The starting design is a nanobody that sits against a bacterial dinitrogenase iron-molybdenum cofactor biosynthesis domain-containing protein. All structures and binding changes described here come from computer prediction, not from experiments.

Target: MKIAIESNDGVTIKSPFVRTTGYLVYDVEQSGITGTEFRKTESKQKTVGPVTKLPVMVNDCKTVISRGMNRGNLQSLKEKGIDVFITFKLSARDAVKFYLKENLINSKTLY

Starting nanobody: EVQLVESGGGLVQPGGSLRLSCAASGFTFSSYVMSWVRQAPGKGLEWVATINPDGSEKDYVDSVQGRFTISRDNAKKSLYLQMNSLRAEDTAVYYCARHDVIGGVIITDGGKRGQGTLVTVSS

Backbone model:
């Protein structure tokens, strides 16, 4: 399964009050984290399809880890059945490790 | 009734300092994420700083990082903003803001604000 973290730099969780420009996405299996990908939003880059909106960028993710978000973004994630996990960690890696310790290692190591 | 009352604004020279205060009443202050936001003349609201309920986590917009310090005193139900090395671009009405929480999620838009306190940075 996939866990996304709101991140504009691919290392830290962005401030909840700045515009989200990307997600750090972890692939998680029974053995733990198996991969990572940094997904950036864009508006004028070499994109052949429609401009990607934030909820569409994480449609394949089970959970978005965040430090907070506006009402519209929260509603969009809930409508797509994507869980939101709030953290005050600054490091994206620390946040995902904490999330997995709390939520997935025991009963949800399977996708 | 939820009330937030800002104070401490005034006229200050560039490089000067001010300390803003916000007195909170009508809610359990120690349970809420609090922010300072500001509105410069002719512009929209800009987020400045945020502090979590116990004061252990703080965050700032880049333009004030290292110059401004947010703090809170939960016993006095008060929020503070220490502003140092003030610049002309810091001129704004400053608002104390309480953030809503929905399903455990901190909501960044809306919420309760006070009437504001004017900070003018000018020679």
């Amino acid at each position: 399964m996939k866990i996304a973290i709101e991140s504009n730099d691919g290392v830290t969780i962005k401030s909840p009050f700045v515009r989200t420009t990307g997600y750090l996405v972890y692939d998680v299996e029974q053995s733990g984290i198996t991969g990572t990908e940094f997904r950036k939003t864009e508006s004028k880059q070499k994109t052949v399809g429609p401009v990607t909106k934030l909820p569409v960028m994480v449609n394949d993710c089970k959970t978005v880890i965040s430090r907070g978000m506006n009402r519209g973004n929260l509603q969009s994630l809930k409508e797509k059945g994507i869980d939101v996990f709030i953290t005050f960690k600054l490091s994206a890696r620390d946040a995902v490790k904490f999330y997995l310790k709390e939520n997935l290692i025991n009963s949800k190591t399977l996708y | 009734e939820v009330q937030l009352v800002e104070s401490g604004g005034g006229l200050v020279q560039p490089g000067g300092s001010l300390r803003l205060s916000c007195a909170a009443s009508g809610f359990t202050f120690s349970s809420y994420v609090m922010s300072w936001v500001r509105q410069a003349p002719g512009k929209g609201l800009e987020w400045v700083a945020t502090i979590n309920p116990d004061g252990s986590e703080k965050d700032y917009v880049d333009s004030v990082q290292g110059r401004f310090t947010i703090s809170r005193d939960n016993a006095k139900k008060s929020l503070y903003l220490q502003m140092n090395s003030l610049r002309a671009e810091d001129t704004a009405v400053y608002y104390c803001a309480r953030h809503d929480v929905i399903g455990g999620v901190i909501i960044t838009d809306g919420g309760k604000r006070g009437q504001g306190t004017l900070v003018t940075v000018s020679s």

Residues are numbered sequentially along each chain, not by an antibody scheme. The nanobody's CDR3 loop forms backbone hydrogen bonds with target Met69, surrounds target Arg71, and covers a hydrophobic patch of Leu74, Val84 and Ile86. CDR2 helps cover target Phe17 and Phe88. Each candidate is made from, and compared with, the best design so far, called the template.

The first candidate changes binder Asp100 to Ser, removing a salt bridge to target Arg71. The mutation is predicted to be damaging. No reliable binding arrangement emerges, and the charge pair may be needed to position the loop.

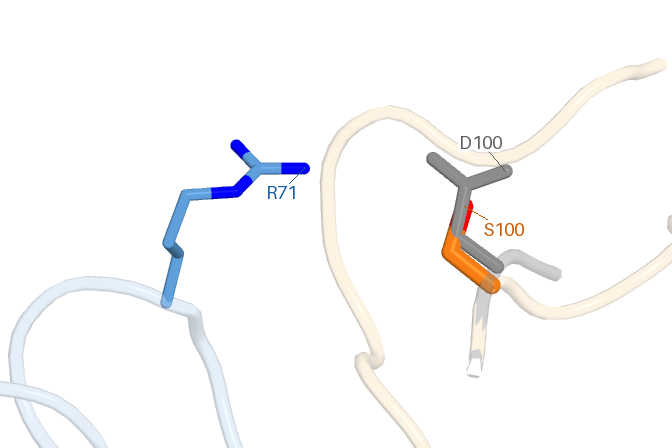
Asp100 to Ser beside target Arg71, with the old side chain gray, the new one orange and the target blue. Dashes in these pictures mark polar contacts in a single prediction; only those that persist from model to model count as bonds in the text.

Next, Thr108 to Leu is paired with Asp109 to Gln. The threonine touches target Pro16, Phe17 and Met69 and hydrogen-bonds to the backbones of Met69 and Asn70, while the aspartate touches Asn70 and holds Arg71 through hydrogen bonds and a salt bridge. The predicted effect is negative, and the binder's position becomes uncertain. Either loss of polar contacts could be responsible.

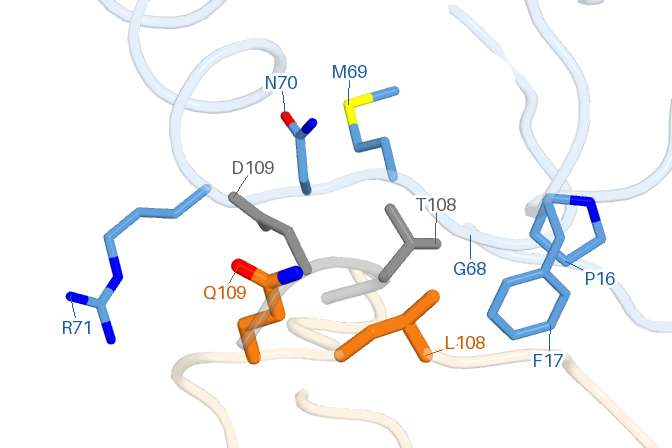
Thr108 to Leu and Asp109 to Gln, with target Pro16, Phe17 and Gly68 through Arg71.

Ile107 to Glu puts an acid where the binder rests against target Arg71. This is computed to be unfavorable, with no dependable placement. Although opposite charges attract, the position may call for nonpolar contact with the arginine's carbon chain.

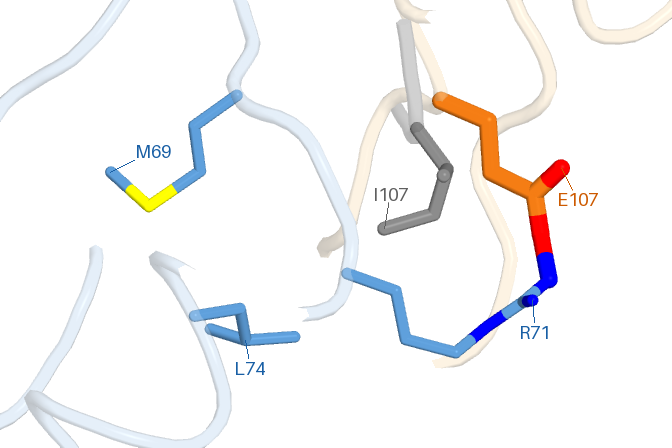
Ile107 to Glu, with target Met69, Arg71 and Leu74.

Thr108 to Ser keeps the hydroxyl but removes a methyl group from the residue lying against target Pro16, Phe17 and Met69. It is predicted to diminish binding, and the complex is poorly defined. A hydroxyl alone appears insufficient, perhaps because the methyl fills space or orients it.

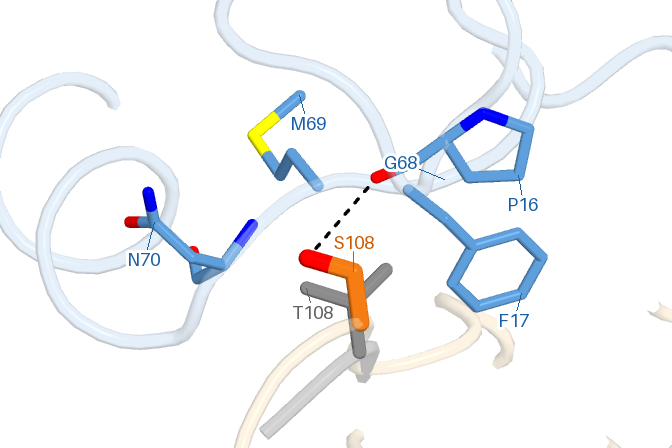
Thr108 to Ser, with target Pro16, Phe17, Met69 and Asn70.

His99 to Pro and Thr108 to Ile alter two binder residues that touch target Phe17. The pair is predicted to be damaging and yields no trustworthy structure. Proline may distort the base of CDR3, and isoleucine lacks threonine's hydroxyl, but their effects cannot be separated.

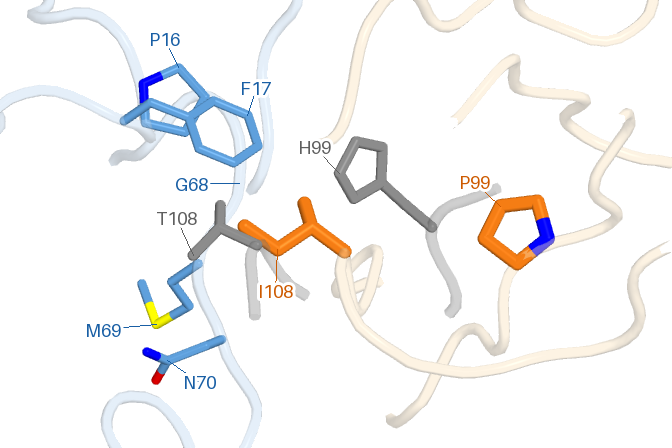
Thr108 to Ile and His99 to Pro, with target Pro16, Phe17, Met69 and Asn70.

Another candidate combines His99 to Gln, beside target Phe17, with Ile107 to Gln, beside target Arg71. The predicted effect is negative. The docking is unresolved, and flexible amides may be poor substitutes for a ring and a branched hydrocarbon.

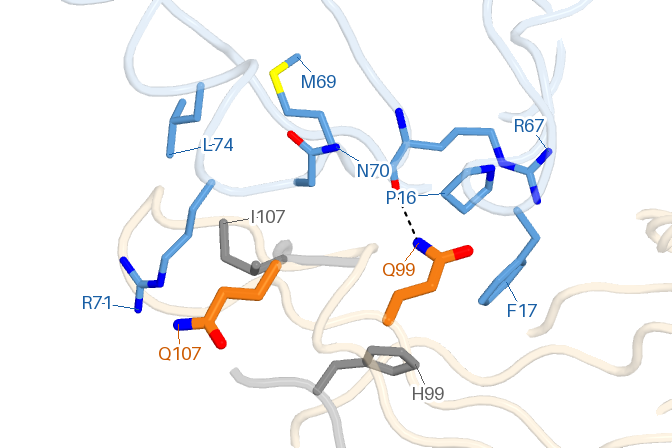
Ile107 to Gln and His99 to Gln, with target residues including Phe17 and Arg71.

Gly103 to Asp comes with Ile106 to Pro. The glycine has no consistent partner, while the isoleucine touches target Phe88 and bonds through its backbone to Met69. This candidate is predicted to be advantageous and becomes the template. Asp103 forms a salt bridge with target Lys78, and Pro106 keeps the backbone bond while settling against Gly68 and Ile86. Binder Pro53 also reaches target Phe88, while binder Trp47 leaves target Ser15. The new charge pair, a stiffer loop, or both could explain the gain.

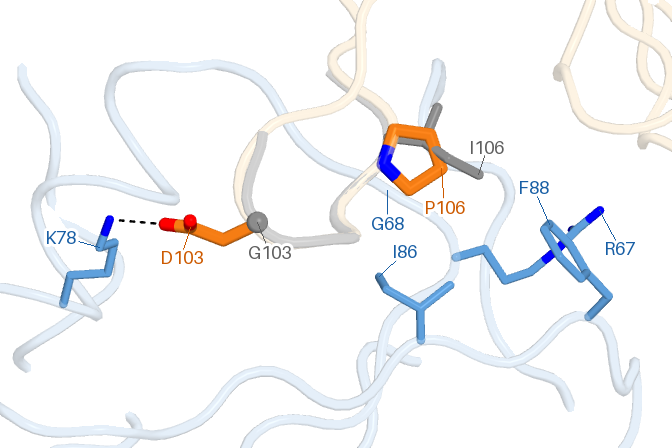
Ile106 to Pro and Gly103 to Asp, with target Gly68, Lys78, Ile86 and Phe88.

Asp103 to Tyr and Thr108 to Tyr replace the partner of target Lys78 and the threonine beside Pro16, Phe17 and Met69. Together they are computed to be strongly unfavorable, leaving no credible arrangement. Tyrosine cannot supply the salt bridge, and its ring may be too large at 108.

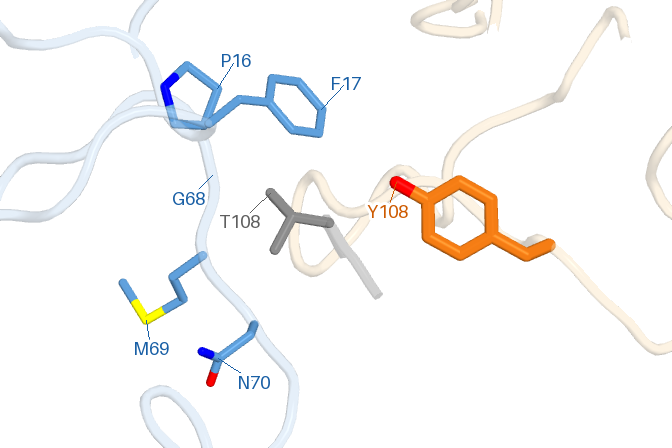
Thr108 to Tyr overlaid on the template's pose, with target Pro16, Phe17, Met69 and Asn70.

Thr50 to Met changes a CDR2 contact with target Phe17, and Asp109 to Val changes an acid paired with target Arg71. The combination is predicted to diminish binding, and the nanobody cannot be placed reliably. The missing charge is a plausible cause, though methionine may contribute.

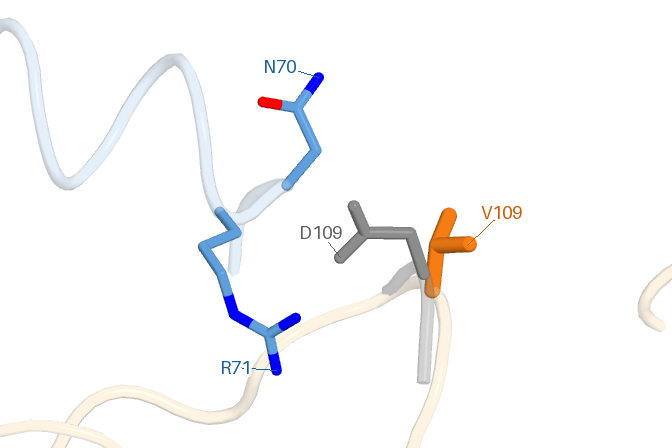
Asp109 to Val, with target Asn70 and Arg71.

Ile107 to Phe and Asp109 to Gln both alter neighbors of target Arg71. The predicted effect is strongly negative, with no clear binding geometry. The ring may crowd the arginine, while the amide cannot balance its charge.

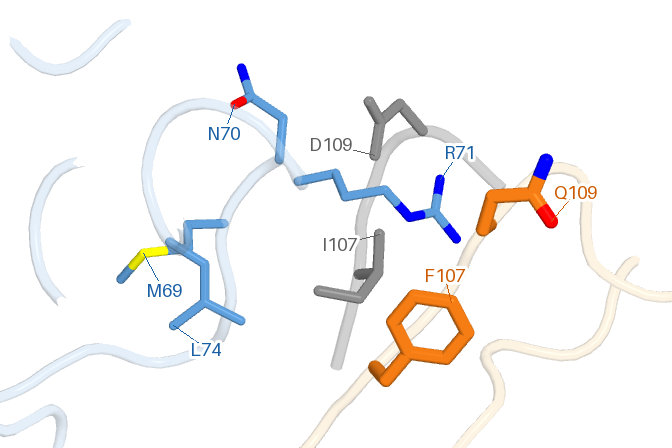
Ile107 to Phe and Asp109 to Gln overlaid on the template's pose, with target Met69, Asn70, Arg71 and Leu74.

Asp109 to Leu, on its own, swaps the acid contacting target Asn70 and Arg71 for a similarly shaped hydrocarbon. It is predicted to be severely damaging, and no convincing complex forms. This points to the carboxylate itself as important.

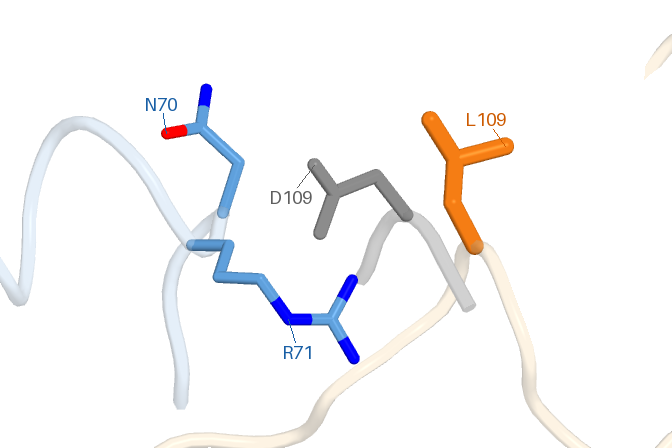
Asp109 to Leu overlaid on the template's pose, with target Asn70 and Arg71.

Ile102 to Leu and Pro106 to Leu vary residues lying against target Arg71 and Leu74, and Gly68 and Ile86, respectively. They are predicted to be tolerated without a gain, so the template stays. Leu102 keeps Arg71, and Leu106 keeps Gly68 and the Met69 backbone bond. Their other contacts and some from CDR2 disappear, perhaps offset by new ones from binder Thr108 to target Gly68 and Met69.

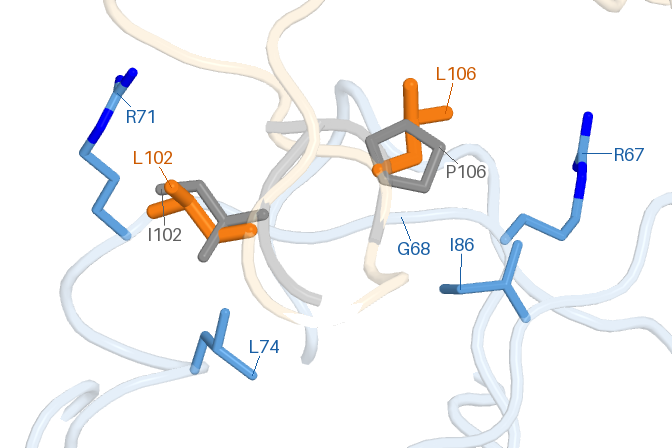
Pro106 to Leu and Ile102 to Leu, with target Gly68, Arg71, Leu74 and Ile86.

In CDR1, Val33 to Met lengthens a side chain that touches target Phe88 in the template. The mutation is predicted to boost binding greatly and is carried forward. Met33 now lies against target Phe17, suggesting that its flexible nonpolar chain reaches aromatic surface that valine cannot.

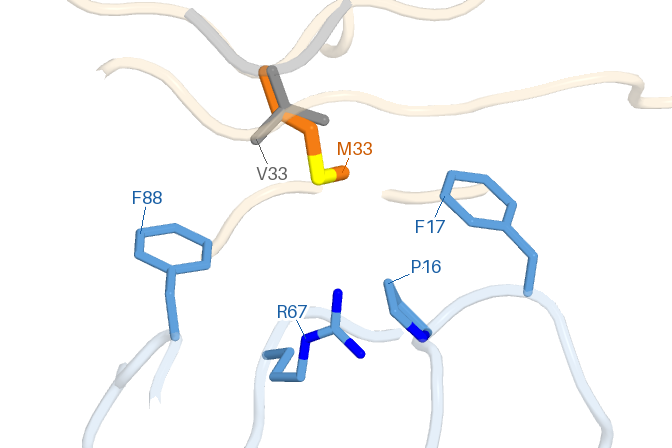
Val33 to Met, with target Pro16, Phe17, Arg67 and Phe88.

His99 to Leu and Thr108 to Val change two neighbors of target Phe17, with the threonine also bonded to the Asn70 backbone. The result is computed to be unfavorable. Both new residues still touch Phe17, but the Asn70 hydrogen bond is gone. Since valine nearly matches threonine in shape, the missing hydroxyl is a likely cause.

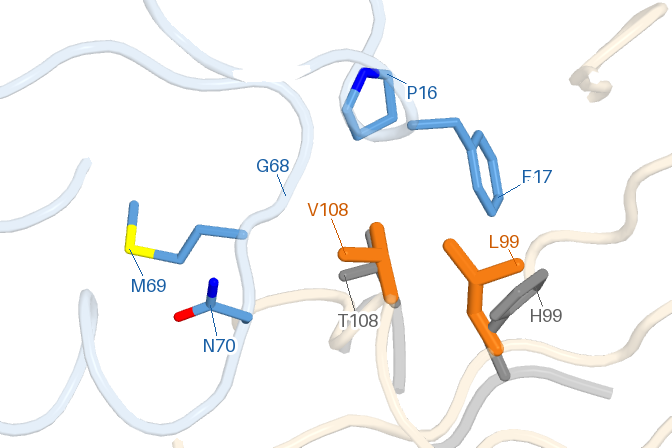
Thr108 to Val and His99 to Leu, with target Pro16, Phe17, Met69 and Asn70.

Asp100 to Glu extends an acid paired with target Arg71. The predicted effect is neutral, and the template keeps aspartate. The salt bridge survives, although binder Asp109 sits less snugly against Arg71. Given the earlier serine result, charge seems to matter more than length here.

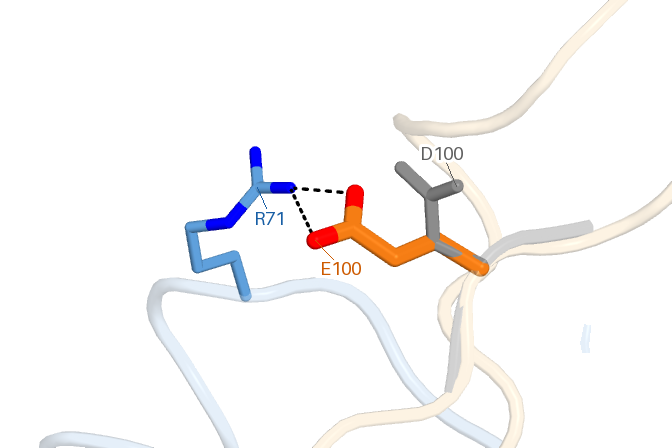
Asp100 to Glu, with target Arg71.

Lys58 to Arg, at a position without a regular target contact, accompanies His99 to Leu beside target Phe17. The pair is computed to be favorable and enters the template. Leu99 keeps the Phe17 contact, Arg58 finds no steady partner, and binder Met33 adds target Phe88. Leucine may suit this hydrophobic surface, although neither mutation is tested alone. The result also strengthens the suspicion that Val108 hurt the earlier Leu99 candidate.

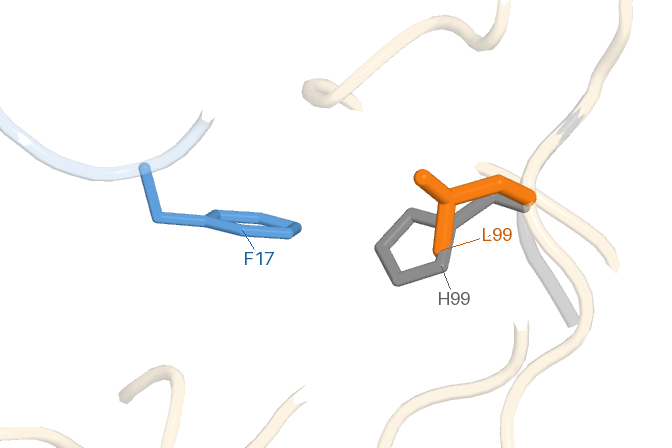
His99 to Leu, with target Phe17.

Thr108 to Val and Asp109 to Glu alter the residues hydrogen-bonded to target Asn70 and Arg71. They are predicted to diminish binding sharply. Val108 keeps its nonpolar contacts but loses the Asn70 bond. Glu109 still bonds to the Arg71 backbone but loses the salt bridge, suggesting that an acid here also needs suitable length. Both changes may contribute.

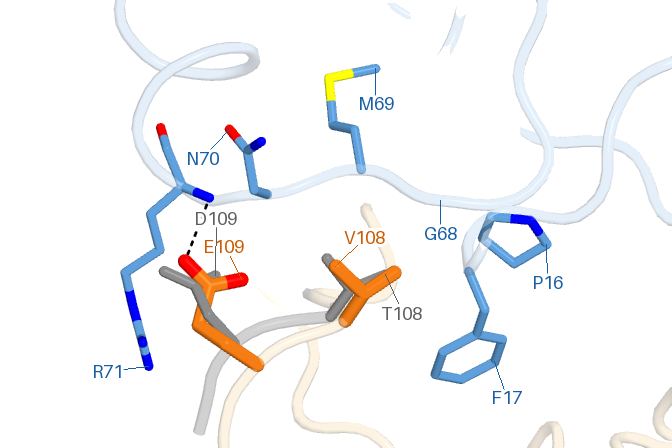
Thr108 to Val and Asp109 to Glu, with target Pro16, Phe17 and Gly68 through Arg71.

Asn52 to Leu changes a contact with target Phe88, and Val105 to Leu enlarges the residue against target Leu74, Val84 and Ile86. This candidate is predicted to be highly damaging, with no well-defined placement. Leucine may overfill the space at 105, but a problem at 52 is also possible.

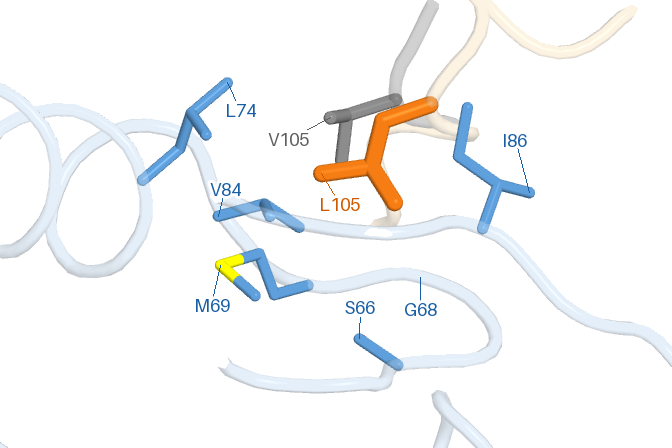
Val105 to Leu, with target residues including Leu74, Val84 and Ile86.

The best design carries Val33 to Met, Lys58 to Arg, His99 to Leu, Gly103 to Asp and Ile106 to Pro. It is predicted to bind far better than the starting nanobody, with moderate confidence in the modelled interface.

Final nanobody: EVQLVESGGGLVQPGGSLRLSCAASGFTFSSYMMSWVRQAPGKGLEWVATINPDGSERDYVDSVQGRFTISRDNAKKSLYLQMNSLRAEDTAVYYCARLDVIDGVPITDGGKRGQGTLVTVSS

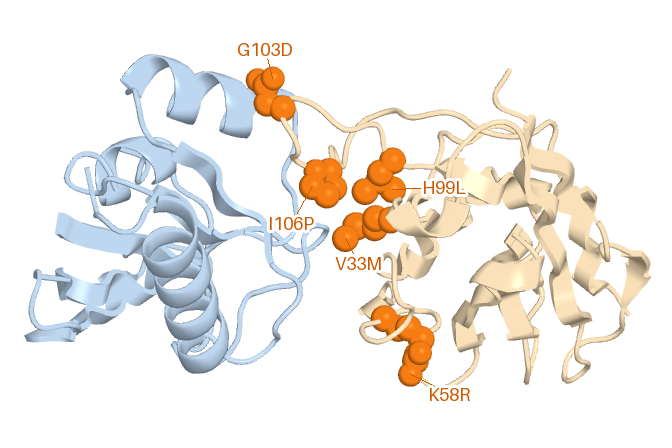
The final complex, with the target pale blue, the binder pale orange and side chains that differ from the start as orange spheres.

Against this target, the predictions favor a CDR3 that bonds to the backbone of target Met69 through binder positions 106 and 108. Threonine suits 108, apparently by combining compact packing with a hydroxyl. Acids should face the target's basic residues: Asp109 and either Asp or Glu at 100 for Arg71, and Asp103, introduced alongside Pro106, for Lys78. Nonpolar binder residues complete the interface, with Met33 and Leu99 in the region of target Pro16, Phe17 and Phe88, Val105 on the hydrophobic patch, and Ile107 against Arg71. The predictions discourage removing the acids around Arg71, replacing Thr108 or making 107 polar, and, less certainly, adding bulk at 105 or 107.